Biochemist: The target is a pyridoxamine 5'-phosphate oxidase family protein from Streptosporangiales.

Target sequence: MTSELEPLDPGTCLALLQDVPVGRIAWAGQDGTVTVLPVNFAMDGDALVFMTAPGAKLDAVRGGRPLTFEADDLEPALRTAWSVLLTGPAEVVTDPAETERLGALPLAPWARPAGARFVRLTPHKITGRRIPLHPGGVTSERVDPPDDPG

Starting nanobody: QVQLVESGGGLVQAGGSLRLSCAASERLSDFLYMGWFRQAPGKEREFVAAIRIIDGGTDYADSVKGRFTISRDNNKNTISLQMNSLKPEDTAVYYCAAVTRYDRALGRPPLLHWGQGTQVTVSS

A model of the two together, with the target as the first chain:
Amino acid sequence: MTSELEPLDPGTCLALLQDVPVGRIAWAGQDGTVTVLPVNFAMDGDALVFMTAPGAKLDAVRGGRPLTFEADDLEPALRTAWSVLLTGPAEVVTDPAETERLGALPLAPWARPAGARFVRLTPHKITGRRIPLHPGGVTSERVDPPDDPG
Amino acid sequence: QVQLVESGGGLVQAGGSLRLSCAASERLSDFLYMGWFRQAPGKEREFVAAIRIIDGGTDYADSVKGRFTISRDNNKNTISLQMNSLKPEDTAVYYCAAVTRYDRALGRPPLLHWGQGTQVTVSS
């Protein structure tokens, strides 16, 4: 076996998150089930920010539950992938100056739902892995040739 | 607009070495990944080597491991491919490739860009 998962340092993990627009947040319910829901997010320094309307995500945050966030990406043409997990406390942003500042983040371009609030997740634990995409078989793959520049 | 320009190709005898370079029109920090692919006549393009720009992680095709080394020079906005112990089966057009970073302001996803290619010919 010639490849294995490469751990990524936290700084690399945070930088990779700049390169995907969507991840998933998860939390444990009282009944032992885990809820996993997609979020459009952006980074505010080392903190993860998303916006959500009233509902399950906001209830979990206000209930004081730690959240886990996951994002990943595949680059088949370059035979690599990565995954990042963040776990930590989340809080609803209530300060009007902070709400205004966060509104400048490049979150989703569509209209905000009624009652939406910013949530800030502060990562207390960050883990990530590089995932090789050649499982020991063929080392080549088909790609389209570049167009003739004419 | 991203432009990638390869150089360093040529004719070399088996066992010899060449160094390919790829100059990018953008800073390397604007890319997620850069790499090299090759295409021999009548064959499909195949992966050779890649580098993740943010941390320098690399990957290689099995056929070139131990003989080829990809590297980057952030000051010159270039990546290079050092090719040692060349074999006739390494004969191909070598293409630089780069994947741009996500542009959150425009909502533009990472995009794959190609160079024009440079010919490497290894004679026996």
């Amino acid at each position: 076996m010639t490849s294995e998962l490469e751990p990524l340092d936290p700084g690399t993990c945070l930088a990779l998150l700049q390169d995907v627009p969507v991840g998933r947040i998860a939390w444990a319910g009282q009944d032992g089930t885990v809820t996993v829901l997609p979020v459009n997010f952006a980074m505010d320094g080392d903190a993860l920010v998303f916006m959500t309307a009233p509902g399950a995500k906001l209830d979990a945050v206000r209930g004081g539950r730690p959240l886990t966030f996951e994002a990943d990406d595949l680059e088949p043409a370059l035979r690599t992938a990565w995954s990042v997990l963040l776990t930590g406390p989340a809080e609803v942003v209530t300060d009007p100056a902070e709400t205004e500042r966060l509104g400048a983040l490049p979150l989703a371009p569509w209209a905000r739902p009624a009652g939406a609030r910013f949530v800030r997740l502060t990562p207390h634990k960050i883990t990530g892995r590089r995932i090789p995409l050649h499982p020991g078989g063929v080392t080549s793959e088909r790609v389209d040739p570049p167009d003739d520049p004419g | 607009q991203v432009q990638l320009v390869e150089s360093g190709g040529g004719l070399v005898q088996a066992g010899g070495s060449l160094r390919l370079s790829c100059a990018a029109s953008e800073r390397l920090s604007d890319f997620l990944y850069m790499g090299w692919f090759r295409q021999a006549p009548g064959k499909e393009r195949e992966f050779v080597a890649a580098i993740r720009i943010i941390d320098g992680g690399t990957d290689y095709a099995d056929s070139v491991k131990g003989r080829f080394t990809i590297s980057r020079d952030n000051n010159k906005n270039t990546i290079s491919l050092q090719m040692n112990s060349l074999k006739p089966e390494d004969t191909a057009v070598y293409y630089c490739a780069a994947v741009t970073r996500y542009d959150r302001a425009l909502g533009r996803p990472p995009l794959l860009h190609w160079g024009q290619g440079t010919q490497v010919t290894v004679s026996s």

Structural biologist: Every structure and binding outcome here comes from prediction, not measurement.

Biochemist: With each chain numbered sequentially, the first trial is D59P+L112G. What happens?

Structural biologist: Binder Asp59 in CDR2 hydrogen-bonds to target His134, while Leu112 in CDR3 grazes target Ala77. The variant is expected to be a weaker binder. It has no reliable pose, and either replacement could be responsible.

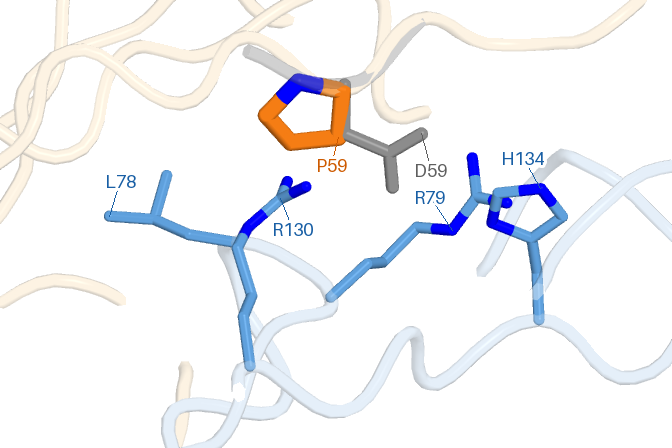
D59P overlaid on the earlier pose, with the old side chain gray, the new one orange, and target Leu78, Arg79, Arg130 and His134 blue. Each close-up shows one of several predicted models, with close polar atoms joined by dashes; the text goes by what most predictions agree on, which may be fewer bonds.

Biochemist: What about I54H?

Structural biologist: Ile54 in CDR2 rests against Ala15 on a target helix. The modelled interface deteriorates. No dependable pose emerges, but a polar ring may suit that methyl group less well than isoleucine does.

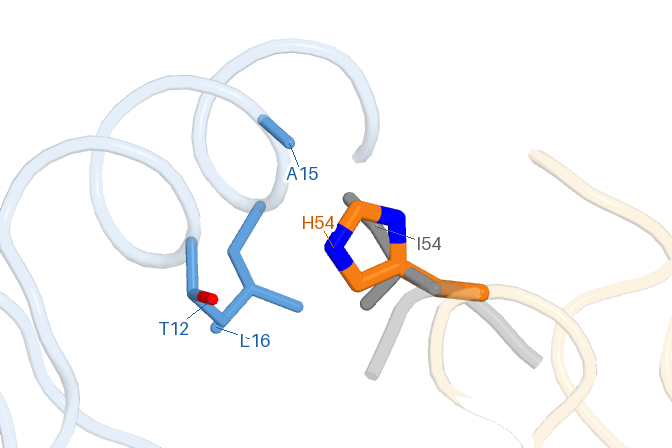
I54H beside target Thr12, Ala15 and Leu16.

Biochemist: And I54G?

Structural biologist: This takes away the same side chain from beside target Ala15, and a weaker binder is expected. Its placement is uncertain, though both results suggest a preference for aliphatic bulk here.

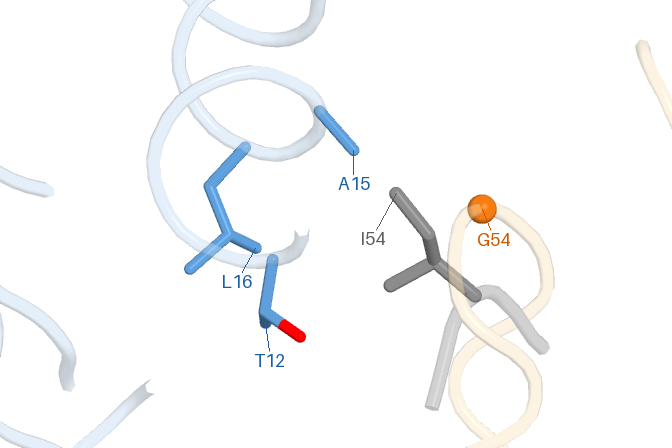
I54G beside target Thr12, Ala15 and Leu16.

Biochemist: What does Y102V do?

Structural biologist: Tyr102 in CDR3 lies against target Asp19 and Pro21, and its backbone hydrogen-bonds to that aspartate. The modelled interface deteriorates. The new contacts are unresolved, but valine probably cannot cover the surface that the ring does.

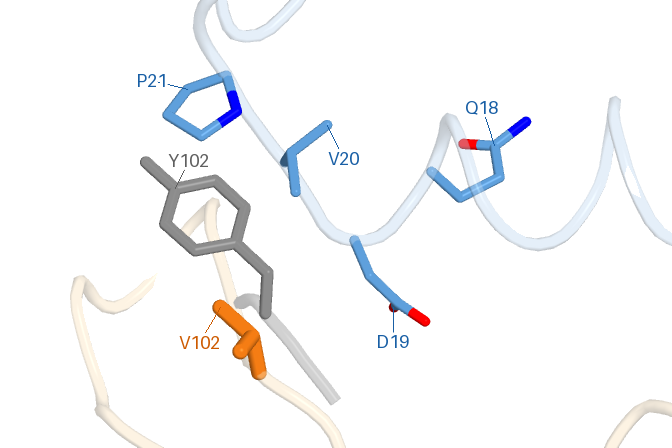
Y102V with target Asp19, Val20 and Pro21.

Biochemist: How does L32I+G35N fare?

Structural biologist: Both are in CDR1, where Leu32 touches target Asp19 and Gly35 has no consistent partner. The pair is expected to give a weaker binder. Without a trustworthy pose, the contacts offer no explanation.

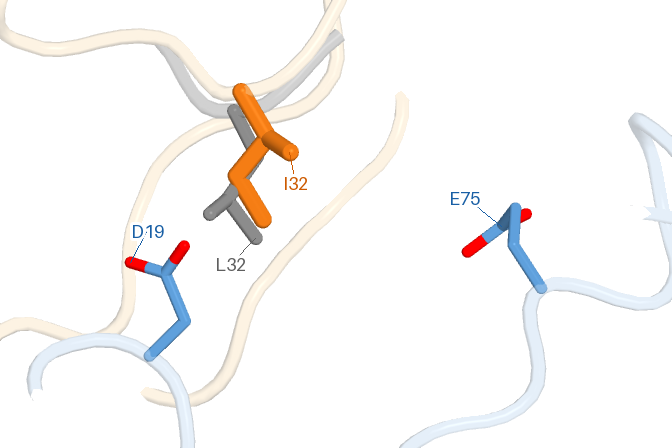
L32I near target Asp19 and Glu75.

Biochemist: What about Y33S?

Structural biologist: Tyr33 in CDR1 presses against target Glu75, Leu78 and Thr80. The modelled interface improves, making this the best design so far. Ser33 keeps the Leu78 contact and the pose shifts: binder Val99 reaches target Glu75, while binder Arg104 loses its hydrogen bond to the backbone of target Gln18. The smaller side chain may let the nanobody settle more comfortably.

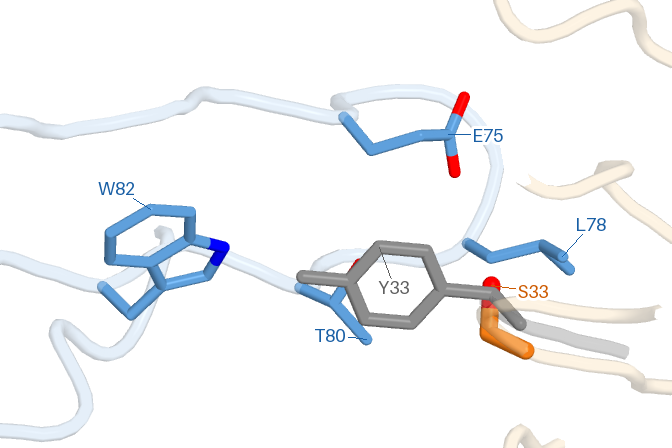
Y33S with target Glu75, Leu78, Thr80 and Trp82.

Biochemist: With Ser33 carried forward, what does L32I+A50Y do?

Structural biologist: Binder Leu32 meets target Asp19, and Ala50 in CDR2 meets target Leu78. A weaker binder is expected. There is no reliable pose; tyrosine might crowd the interface, but this trial cannot separate the replacements.

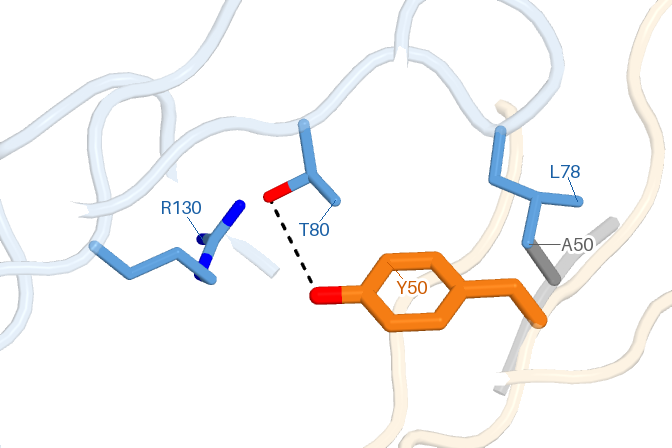
A50Y near target Leu78, Thr80 and Arg130.

Biochemist: And M34Q+R52E?

Structural biologist: Met34 in CDR1 only brushes target Leu78, while Arg52 in CDR2 lies against target Arg130, positive beside positive. The modelled interface deteriorates sharply, with no convincing pose. Reversing the charge looks attractive, but glutamate might be repelled by nearby target Glu6. Alternatively, glutamine might disturb the nanobody's core, where this methionine usually points.

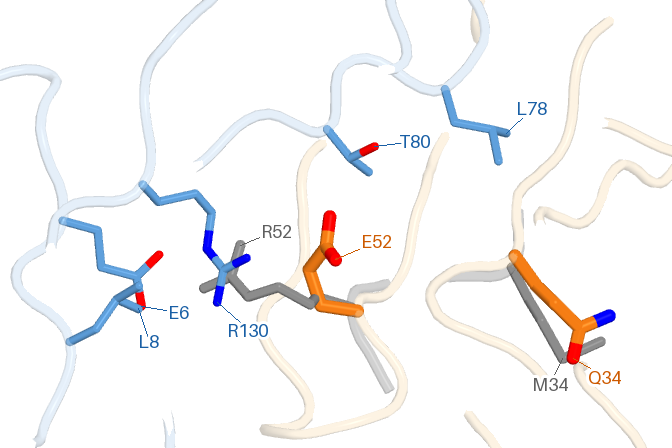
M34Q+R52E with target Glu6, Leu78, Thr80 and Arg130.

Biochemist: What happens with D59S?

Structural biologist: Binder Asp59 now forms a salt bridge with target Arg130. The variant is expected to be a weaker binder. Its pose is uncertain, but losing the charge pair is a plausible cause.

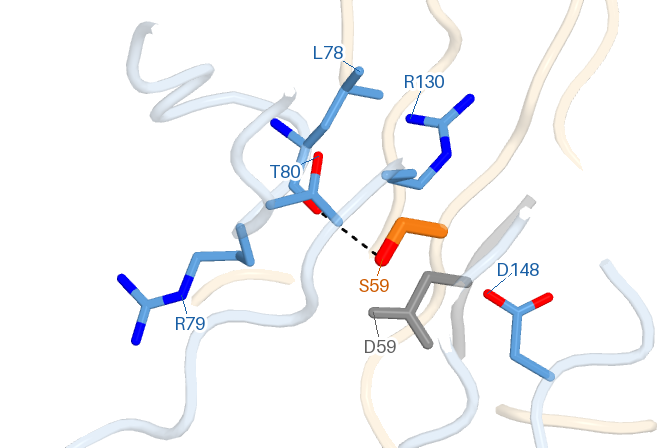
D59S near target Leu78, Arg79 and Arg130.

Biochemist: And with R104I?

Structural biologist: Arg104 in CDR3 hydrogen-bonds to the target backbone at Leu17, Val20 and Phe41, and leans on target Pro106. A much weaker binder is expected. The variant cannot be placed reliably, probably because isoleucine's side chain can donate none of those anchoring bonds.

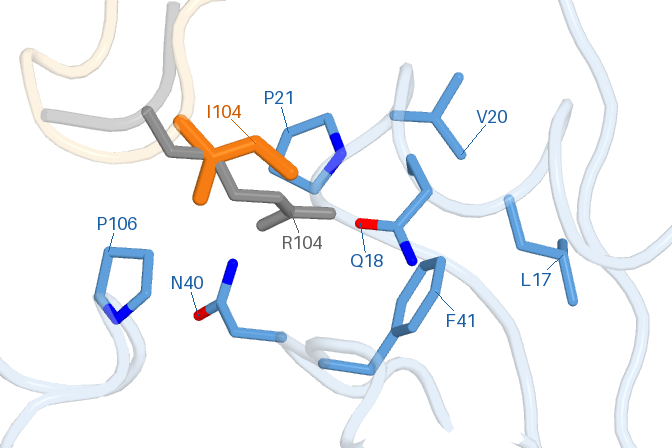
R104I with target Leu17, Val20, Phe41 and Pro106.

Biochemist: What does A50Y do alone?

Structural biologist: Binder Ala50 sets its methyl group against target Leu78. With tyrosine, the modelled interface deteriorates. No clear pose results, though too little room for the ring is a reasonable inference.

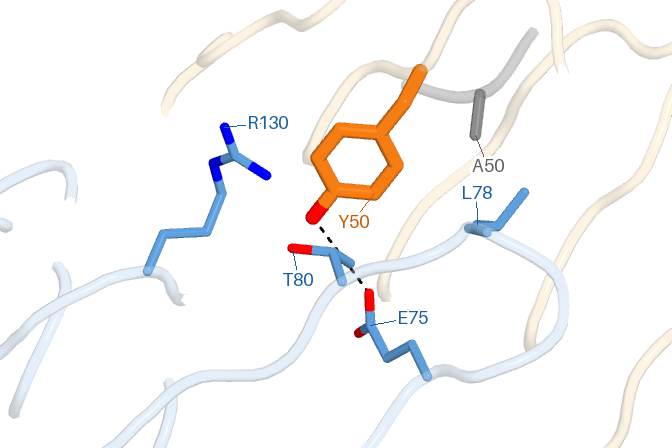
A50Y with target Glu75, Leu78, Thr80 and Arg130.

Biochemist: How about R101N+Y102W?

Structural biologist: Arg101 in CDR3 makes a salt bridge with target Asp19, which binder Tyr102 also holds, along with target Pro21. The modelled interface deteriorates greatly, leaving no dependable pose. The lost charge, the larger ring or both could be responsible.

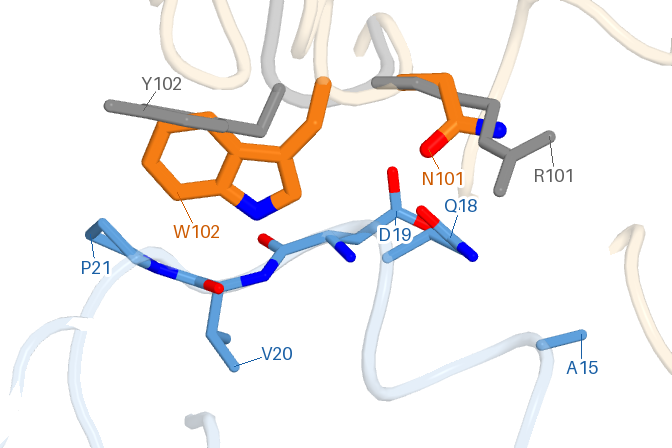
R101N+Y102W overlaid on the earlier pose, with target Ala15, Asp19 and Pro21.

Biochemist: And P110G?

Structural biologist: Pro110 in CDR3 has no persistent target contact. The modelled interface is essentially unchanged, and proline stays. Glycine finds no partner either, which may explain the tolerance, although binder Leu32 picks up target Thr80.

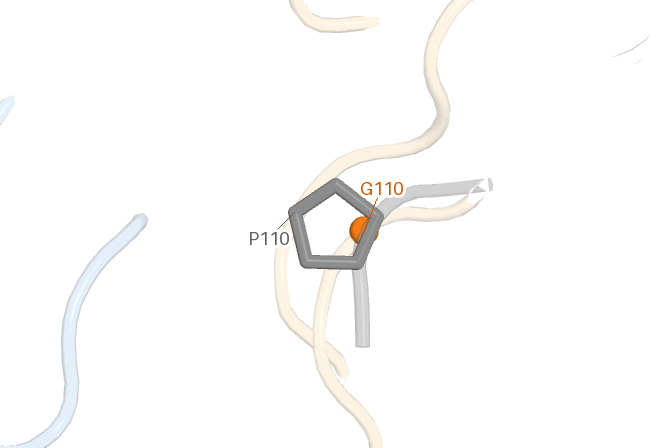
P110G, with no target residue close enough to draw.

Biochemist: What comes of L32I+R52M?

Structural biologist: Binder Leu32 touches target Asp19, and binder Arg52 still faces the like charge of target Arg130. This is expected to be a much stronger binder, and becomes the best design so far.

Met52 nestles against target Leu16, Thr80, Trp82 and Arg130, while Ile32 just skims Thr80. Binder Ile54 gains target Thr12 and Leu16, and binder Asp55 trades its Thr12 contact for a salt bridge with Arg130. Methionine plausibly relieves repulsion while filling a hydrophobic patch, but neither replacement is tested alone, so the credit belongs to the pair.

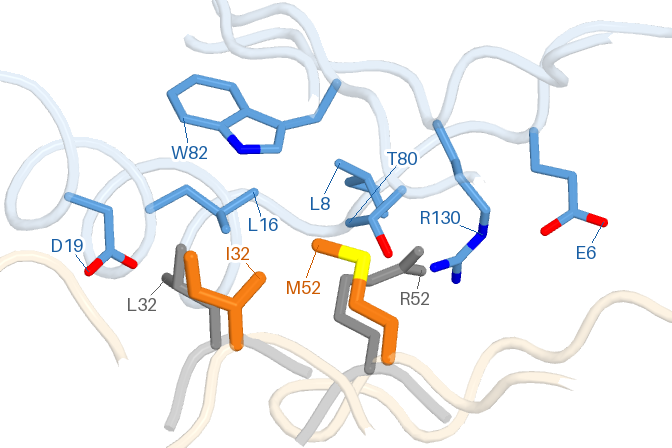
L32I+R52M with target Leu16, Asp19, Thr80, Trp82 and Arg130.

Biochemist: Keeping both, what does V99L do?

Structural biologist: Val99 in CDR3 touches target Glu75 and Leu78. The modelled interface improves, and leucine is carried forward. It keeps only Glu75, but binder Leu112 now meets Leu78 and binder Arg104 rests on target Phe41, while binder Ile54 loses target Leu16. The benefit may come from small adjustments across the interface.

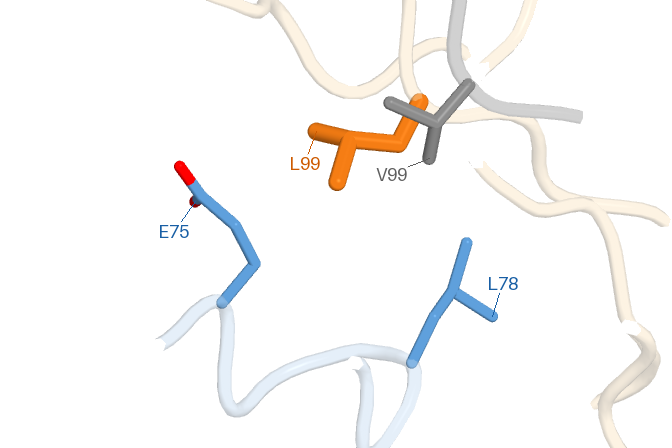
V99L beside target Glu75 and Leu78.

Biochemist: What about S33Y in this background?

Structural biologist: Binder Ser33 now touches target Leu78 and Thr80, hydrogen-bonding to the latter. Restoring tyrosine is expected to give a much weaker binder. It keeps those contacts, but the pose moves. Binder Ala50 and Asp59 lose their packing against target Leu78 and Arg79, respectively, although binder Met52, Ile54 and Leu99 gain contacts. The ring may force a less favorable seating.

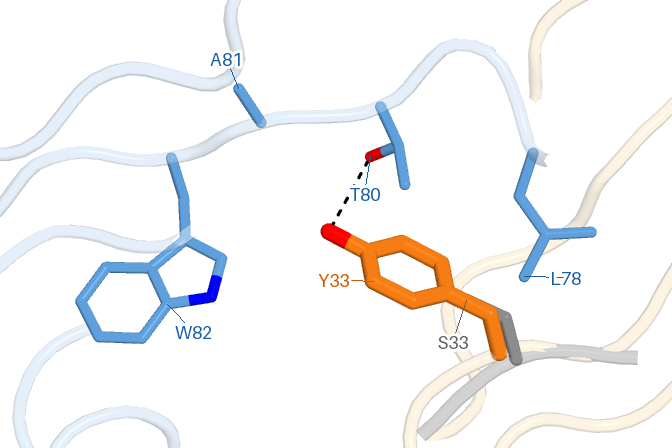
S33Y with target Leu78, Thr80, Ala81 and Trp82.

Biochemist: And S33Y+A50Y?

Structural biologist: Binder Ser33 and Ala50 share target Leu78, with the serine also bonded to target Thr80. The modelled interface deteriorates, though less than with S33Y alone. In a shifted pose, both tyrosines touch Leu78 and Tyr33 hydrogen-bonds to target Glu75. Binder Phe47 loses target Arg79 and binder Met52 loses target Leu16, so fitting the rings seems to cost packing elsewhere.

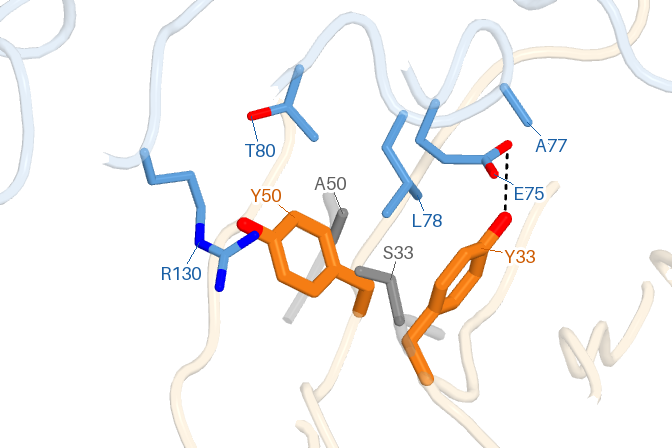
S33Y+A50Y with target Glu75, Leu78, Thr80 and Arg130.

Biochemist: What does A50Y alone do to the best design so far?

Structural biologist: Binder Ala50 still sits against target Leu78. The modelled interface deteriorates severely. Tyr50 meets target Arg79 instead, while binder Phe47 loses Leu78, binder Asp59 loses its packing against Arg79, and binder Arg104 no longer rests on target Phe41. The ring probably displaces its neighbors. Each tyrosine alone costs more than the two together, so their effects do not simply add.

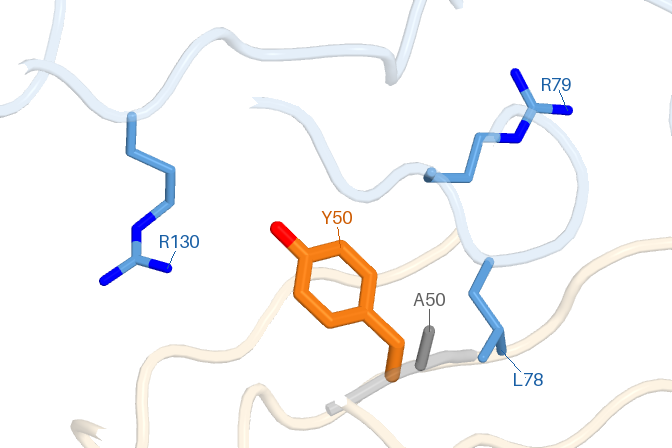
A50Y beside target Leu78, Arg79 and Arg130.

Biochemist: Which design is best overall?

Structural biologist: The one carrying L32I+Y33S+R52M+V99L. It is expected to be a much stronger binder than the start, with moderate confidence in its predicted interface.

Final sequence: QVQLVESGGGLVQAGGSLRLSCAASERLSDFISMGWFRQAPGKEREFVAAIMIIDGGTDYADSVKGRFTISRDNNKNTISLQMNSLKPEDTAVYYCAALTRYDRALGRPPLLHWGQGTQVTVSS

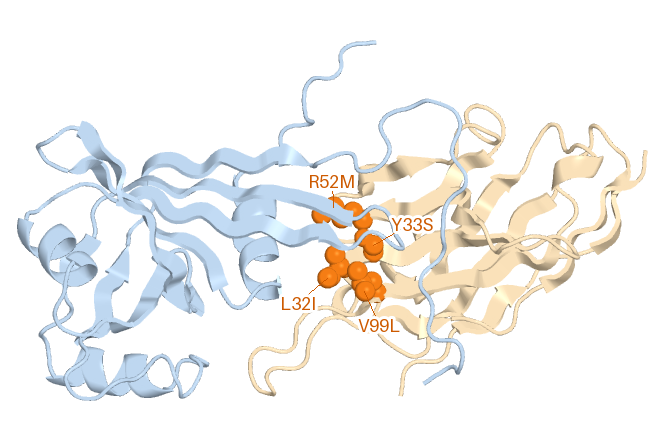
The final complex, with the target pale blue, the binder pale orange and the side chains that differ from the start as orange spheres.

Biochemist: What does this target want from a binder?

Structural biologist: The predictions favor a CDR3 that grips the region around target Asp19. Binder Arg101 supplies the salt bridge, Tyr102 lays its ring beside target Pro21, and Arg104 donates hydrogen bonds to the target backbone.

They also favor surrounding target Leu78 with the binder's hydrophobic Phe37, Phe47 and Leu112, while positions 33 and 50 stay small. Leucine is preferred to valine at binder position 99, beside target Glu75. In CDR2, they favor methionine at 52 against target Leu16 (tested only with binder Ile32), isoleucine at 54 against target Thr12 and Ala15, and aspartates at 55 and 59 facing target Arg130 and Arg79.

The predictions argue against tyrosine at binder positions 33 or 50, against giving up Ile54, Asp59, Tyr102 or especially Arg104, and against assuming that reversing a charge will cure a repulsion.